# Editing a nanobody against a DUF1488 protein

The target is a DUF1488 domain-containing protein from Pseudomonadota.

Target sequence: MMAGTKLLLETLRLADGGRVVCEVSAPDGSRAVSVIEASFFEEFIGGPKAEMTPQRQSRIVRENMGYLESEAERLWRQGARELVIR

Starting nanobody, numbered sequentially along the chain: QVQLQESGGGLVQPGGSLRLSCTASESLSSFAVVGWYRQISGKERELVARIFIRFGIADYSDSVKGRFTITRDNTKNTVYLQMNSLKRGDTAVYYCNARLRGSSGGEFIWGQGTQVTVSS

Predicted starting complex, target first:
Amino acid sequence: MMAGTKLLLETLRLADGGRVVCEVSAPDGSRAVSVIEASFFEEFIGGPKAEMTPQRQSRIVRENMGYLESEAERLWRQGARELVIR
Amino acid sequence: QVQLQESGGGLVQPGGSLRLSCTASESLSSFAVVGWYRQISGKERELVARIFIRFGIADYSDSVKGRFTITRDNTKNTVYLQMNSLKRGDTAVYYCNARLRGSSGGEFIWGQGTQVTVSS
Repeated sequence: MMAGTKLLLETLRLADGGRVVCEVSAPDGSRAVSVIEASFFEEFIGGPKAEMTPQRQSRIVRENMGYLESEAERLWRQGARELVIR
Repeated sequence: QVQLQESGGGLVQPGGSLRLSCTASESLSSFAVVGWYRQISGKERELVARIFIRFGIADYSDSVKGRFTITRDNTKNTVYLQMNSLKRGDTAVYYCNARLRGSSGGEFIWGQGTQVTVSS
């Protein structure tokens, strides 16, 4: 069984406040915007000297695509127009 | 105040095994990450293993991959480090550390440390 909502990684970009913006393909074929908040990335700060770089954020998104796609789909089905993931 | 208590260190021969425990004074769900660092004499503390609590993802240093395993028991507020195939180079003080969830990448809490000595 395939997930209905797909993260479009080629659209991934950095935004203010430590956020990452990435478009999704919704189950109906339309596009929506996901905003991945800084609080999501803060869960992955692993050590006292760790730095949250754009490269680390991109890696975290790729490694957690399944979770992010599930959350985006849940929000979209609830009627959200901007899919904010925390 | 949140506290971490390590136990399980000791003296073991090369090739042996030890299991370290880190027990927190509150629920593991309060933490974003719990992990193990070690300090080899004359060196800085270095990461050994850590677990990101929300997502259950374990991360290991290259020097211990395949030999060490980090696990947790939520009912005992405890994180374990199973250390197999121990080498003399694993001799160090092992520290548990953790960071609370929700604050801006905030303060890491450290345990007191437990000595592991690998010697024949």

All structures and binding outcomes here were predicted by computer rather than measured.

## 1. F52N + S103L

The binder's F52, in CDR2, lay against target F44 and G46, while its S103, in CDR3, had no lasting contact. When F52N + S103L was introduced into the starting design, predicted binding declined, so the start remained the incumbent.

The mutant could not be placed reliably on the target. Asparagine may have been a poor substitute for a ring beside target F44, but the edits were not tested separately.

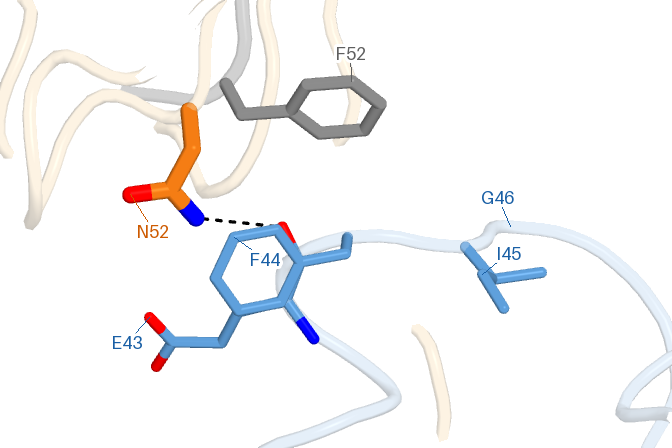
F52N, with the old side chain in gray, the new one in orange, and target E43, F44, I45 and G46 in blue. Dashes in these pictures mark polar contacts in a single prediction; the text goes by what most predictions agree on, which may be fewer bonds.

## 2. F55L

The binder's F55, in CDR2, nestled among target F40, E43, F44 and Y67. The F55L mutant's computed affinity was lower than the incumbent's.

No dependable binding mode emerged. Leucine is also hydrophobic, so this largely aromatic patch probably preferred the size and flat face of phenylalanine.

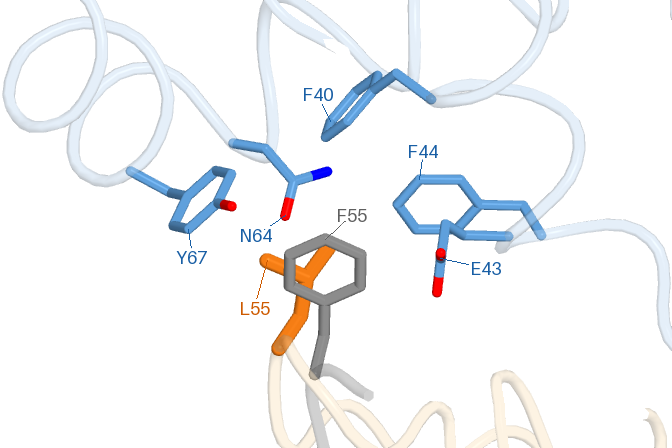
F55L with target F40, E43, F44, N64 and Y67.

## 3. D59E

D59E lengthened an acidic CDR2 side chain that had no stable contact with the target. The binder carrying it was predicted to outperform the incumbent, and took its place.

E59 formed salt bridges with target R56 and R59. The extra methylene likely brought its charge within reach, outweighing repulsion from nearby target E63. Binder R50 also gained a salt bridge to target E51, and binder I57 settled against target F44.

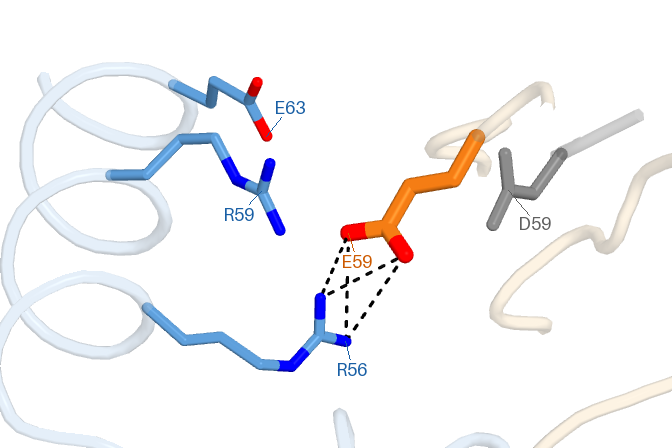
D59E with target R56, R59 and E63.

## 4. V33I + F52W

Binder V33, in CDR1, rested on target G46, and binder F52 on both F44 and G46. When V33I + F52W enlarged the pair, modelled binding fell sharply.

The model found no convincing placement. Glycine lets a partner come close to the backbone, so added bulk from either edit may have crowded that approach.

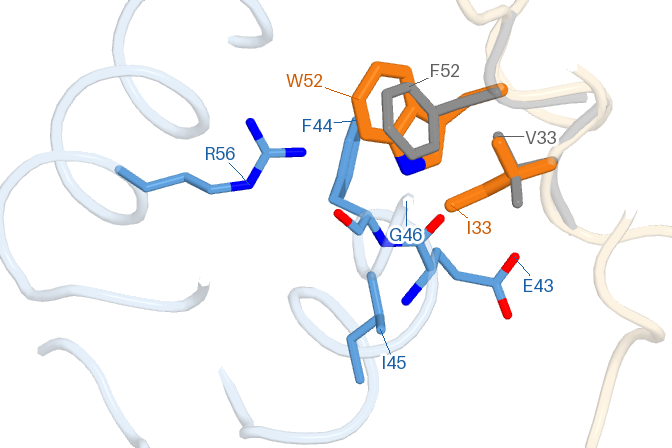
V33I + F52W laid onto the earlier pose, with target E43, F44, I45, G46 and R56.

## 5. V33S

V33S put a small polar residue in place of the binder valine covering target G46. This mutant's expected affinity was far below the incumbent's.

Its position on the target was uncertain. Serine probably offered too little nonpolar surface, and a hydroxyl is costly to bury without a partner.

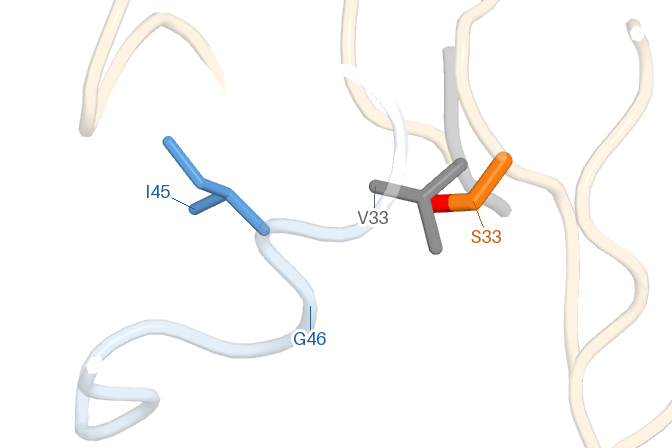
V33S with target I45 and G46.

## 6. A32Y

The binder's A32, in CDR1, only grazed target E43. Carrying A32Y, the binder fell short of the incumbent in predicted binding.

Y32 pressed against target E43 and G46, and the binder shifted. Its I57 reached target Y67, but its V33 and R50 lost their hold on target G46, including R50's backbone hydrogen bond. In this setting, the ring apparently cost more than it added.

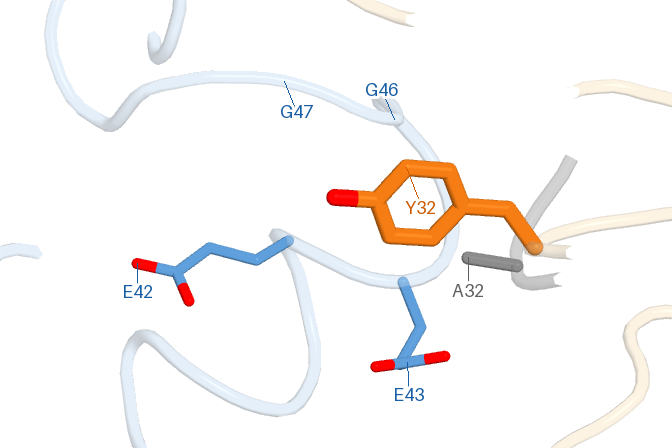
A32Y with target E42, E43, G46 and G47.

## 7. F108Y

The binder's F108, in CDR3, lay along the target loop at G46, G47 and P48. When F108Y added a hydroxyl, computed binding weakened.

Y108 touched target G47 and hydrogen-bonded to its backbone, but no longer covered G46 or P48. Binder R50 also lost its hydrogen bond to target G46. The new polar contact seemingly did not repay those losses.

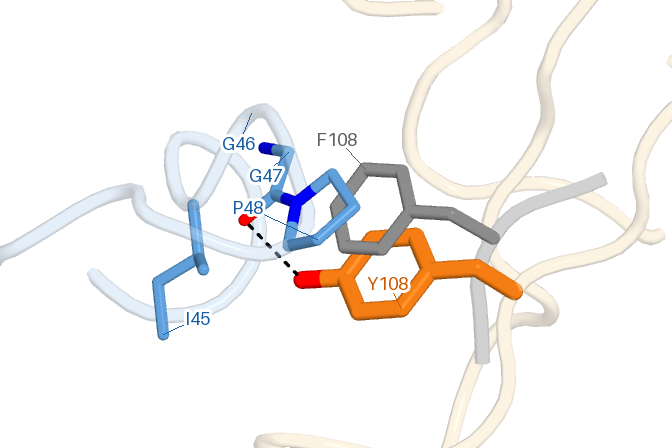
F108Y with target I45, G46, G47 and P48.

## 8. R50P

The binder's R50, in CDR2, touched target G46, hydrogen-bonded to its backbone and paired with target E51, though it sat near the like charge of target R56. The R50P mutant's predicted affinity was lower than the incumbent's.

Proline only brushed target G46. Binder Y37 and W110 gained contact with target P48, but binder F55, I57 and R99 lost packing against target E43, F44 and I45, respectively. That wider loosening may explain the decline.

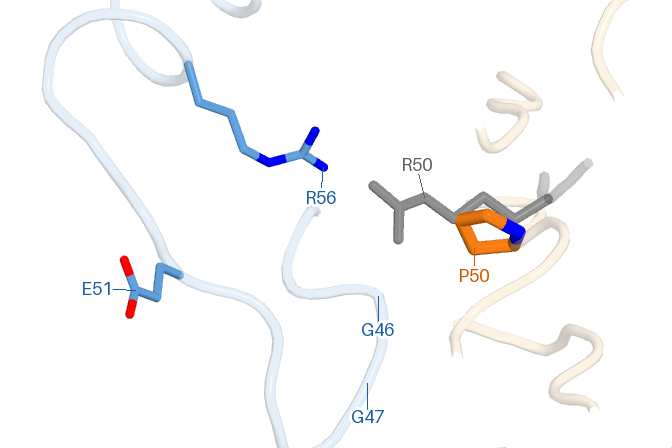
R50P with target G46, G47, E51 and R56.

## 9. F108D

F108D replaced the binder ring spanning target G46, G47 and P48 with a short acid. The resulting binder was predicted to trail the incumbent by a wide margin.

No reliable complex was obtained. Aspartate presumably could not cover the loop, and those target residues offered no positive charge to compensate for stripping away its water.

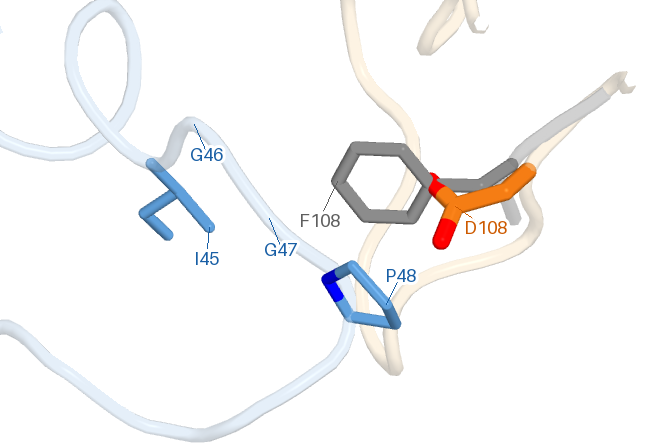
F108D laid onto the earlier pose, with target I45, G46, G47 and P48.

## 10. R54N + F108N

Binder R54, in CDR2, leaned on target E43 and hydrogen-bonded to target Y67 and the backbone of R86, while binder F108 covered the glycine loop. When R54N + F108N was introduced, modelled binding dropped steeply.

The mutant had no trustworthy placement. Asparagine lacks both arginine's reach and phenylalanine's broad face, so either edit could have been responsible.

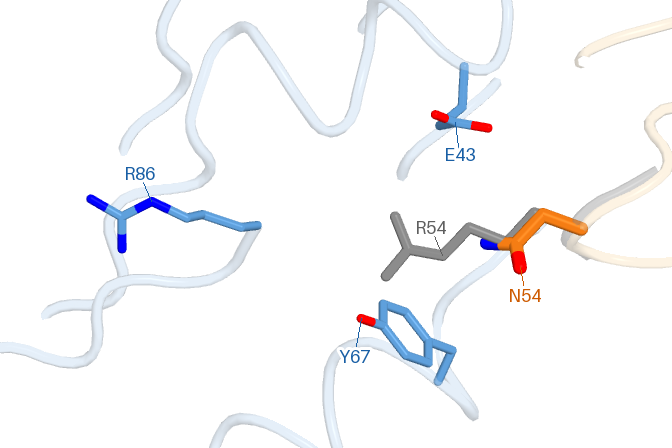
R54N laid onto the earlier pose, with target E43, Y67 and R86.

## 11. R54Y

R54Y changed only the binder arginine that engaged target E43, Y67 and R86. The mutant's computed affinity was much lower than the incumbent's.

Its contacts could not be assigned with confidence. Tyrosine is large and can donate a hydrogen bond, which suggests that this site also needed arginine's flexibility or its positive charge beside target E43.

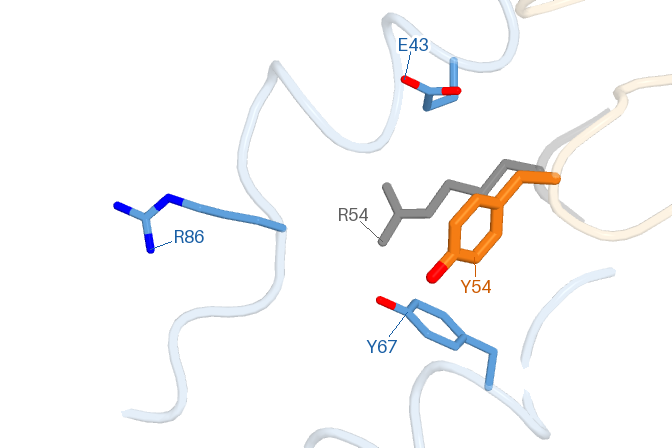
R54Y laid onto the earlier pose, with target E43, Y67 and R86.

## 12. A32Y + N97M

Binder A32 scarcely reached target E43, and binder N97, in CDR3, had no consistent contact. The binder carrying A32Y + N97M far outperformed the incumbent in predicted binding, and both edits joined D59E in the new incumbent.

Y32 now lay against target E42 and E43, while M97 just skimmed target G46. Binder R54 and R99 gained salt bridges to target E43 and E42, respectively, although binder F108 left target G46.

Since A32Y alone had lost against the same incumbent, N97M made the difference when tyrosine was present. Its own faint contact explains little; perhaps it helped the loops seat the ring differently. N97M was never tested alone.

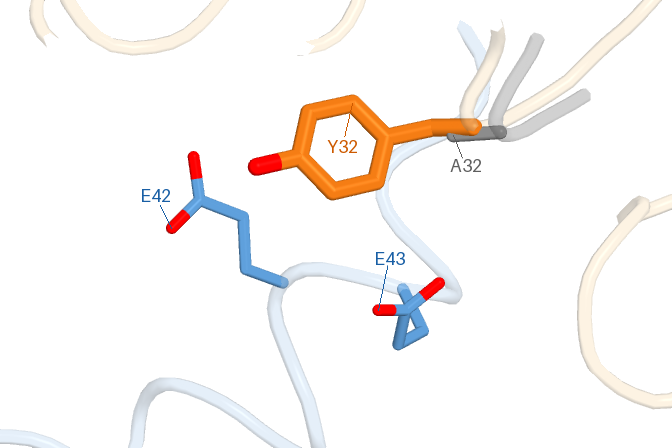
A32Y with target E42 and E43.

## 13. F55Y + F108Y

Binder F55 occupied the target's aromatic patch, and binder F108 now covered target G47 and P48. When F55Y + F108Y gave each a hydroxyl, expected binding declined steeply.

Y55 kept its neighbors and added target R86, but Y108 had no lasting contact. The binder moved, with its Y32 trading target E42 for G46, and its V33 and R50 leaving G46. F108Y had hurt before and probably contributed, while F55Y's share remained unknown.

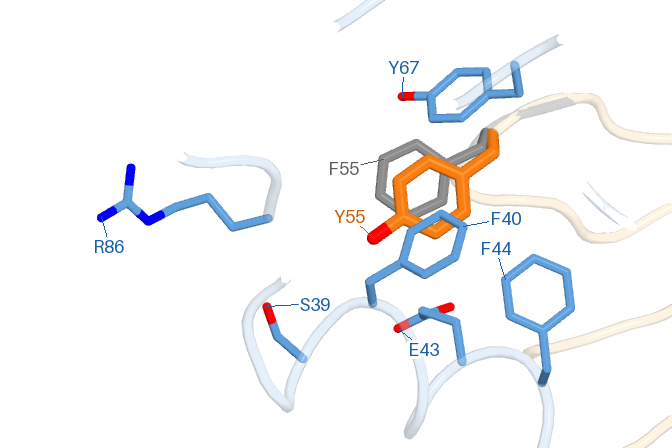
F55Y with the old binder laid onto the new pose, beside target F40, E43, F44, Y67 and R86.

## 14. F52V + I57T

In the binder's CDR2, F52 and I57 both rested on target F44, with F52 also reaching G46. The F52V + I57T mutant's modelled affinity was below the incumbent's.

V52 met target E43 and F44, while T57 only grazed target F44 and N64. Binder Y37, M97 and F108 gained contacts with target G46, but these apparently could not offset thinner coverage of F44.

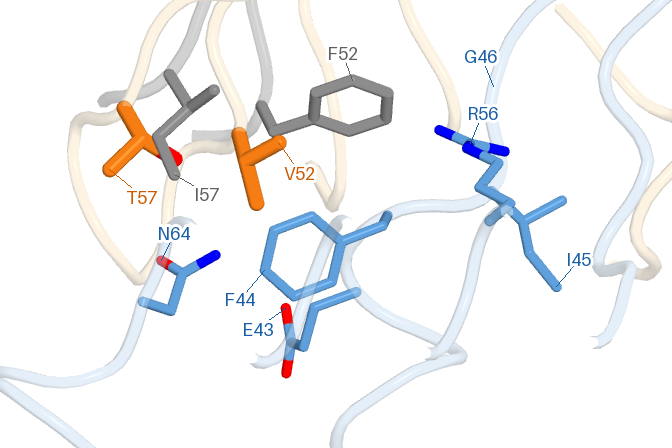
F52V + I57T with target E43, F44, G46 and N64.

## 15. Y32N + E59M

Binder Y32 lay over target E42 and E43, and binder E59 paired with target R56 and R59. The binder carrying Y32N + E59M was predicted to bind far less well than the incumbent.

No clear binding mode remained. Methionine cannot form salt bridges and asparagine offers less surface than tyrosine, so both edits plausibly undid earlier gains.

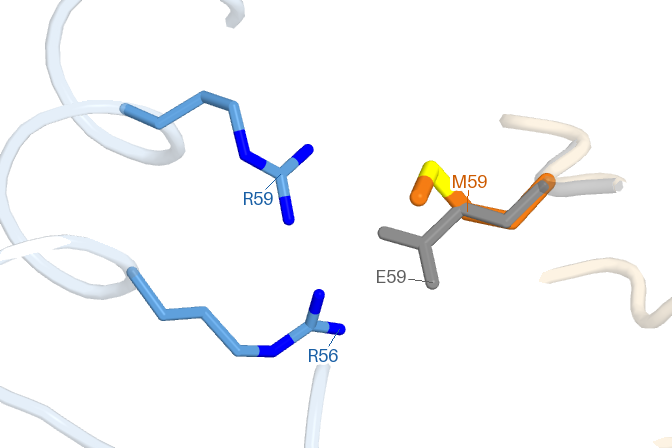
E59M laid onto the earlier pose, with target R56 and R59.

## 16. V33S + F108Y

Binder V33 touched target G46, and binder F108 touched the adjoining G47 and P48. When V33S + F108Y entered the incumbent, computed binding fell greatly.

Neither new residue held a steady contact, and the binder shifted. Its Y32 slid from target E42 to G46, its R50 left G46, and its I57 met target Y67. Each edit had lost alone, and together they likely released the glycine loop.

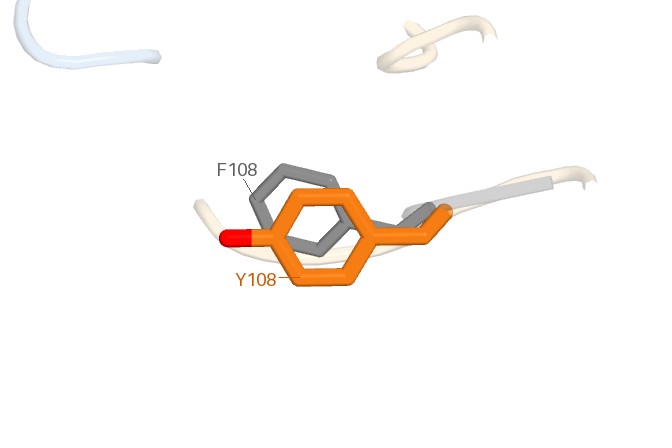
F108Y with the old binder laid onto the new pose and no target residue close enough to draw.

## 17. R50P + I57S

Binder R50 touched target G46 and paired with E51, close to the target's positive R56, while binder I57 rested on target F44. The R50P + I57S mutant's predicted affinity was higher than the incumbent's, and both edits were kept.

P50 only brushed target G46, as S57 did F44. Binder V33 and R99 lost packing against target G46 and I45, respectively. These contacts do not explain the gain. Less repulsion from target R56 may have helped, but R50P alone had lost earlier, so any benefit seemingly depended on I57S or on A32Y + N97M.

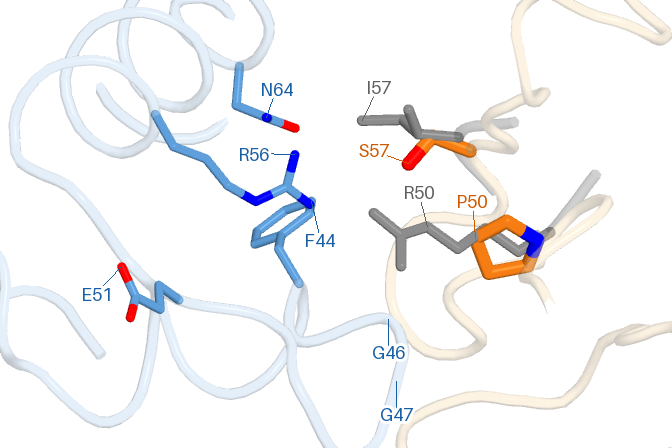
R50P + I57S with target F44, G46, E51, R56 and N64.

## The final design

The best design carried A32Y + R50P + I57S + D59E + N97M. It was predicted to bind far better than the start, with a confidently modelled interface.

Final sequence: QVQLQESGGGLVQPGGSLRLSCTASESLSSFYVVGWYRQISGKERELVAPIFIRFGSAEYSDSVKGRFTITRDNTKNTVYLQMNSLKRGDTAVYYCMARLRGSSGGEFIWGQGTQVTVSS

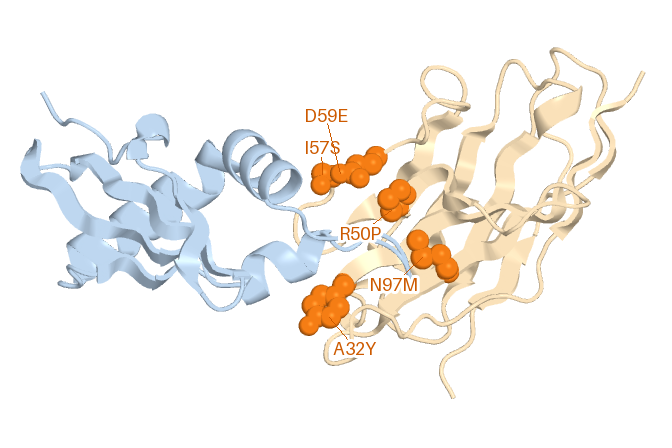
The final complex, with the target pale blue, the binder pale orange and the side chains that differ from the start as orange spheres.

## What this target wants from a binder

The predictions favor phenylalanine at binder positions 52 and 55, around target F44 and its aromatic neighbors, and at 108, against target G47 and P48. The binder's framework residues Y37 and W110 also lie against that loop.

Around these rings, they favor complementary charges with enough reach. Binder R54 and R101 pair with target E43, binder R99 with target E42, binder E59 with target R56 and R59, and binder E44 with target K49.

Some preferences depend on context. Binder Y32 was favored only alongside M97, and P50 only alongside S57 in that later background, so these are best carried over together.

The predictions argue against shrinking the binder's phenylalanines, adding polarity at 108 or 33, replacing R54, or enlarging 33 and 52 together.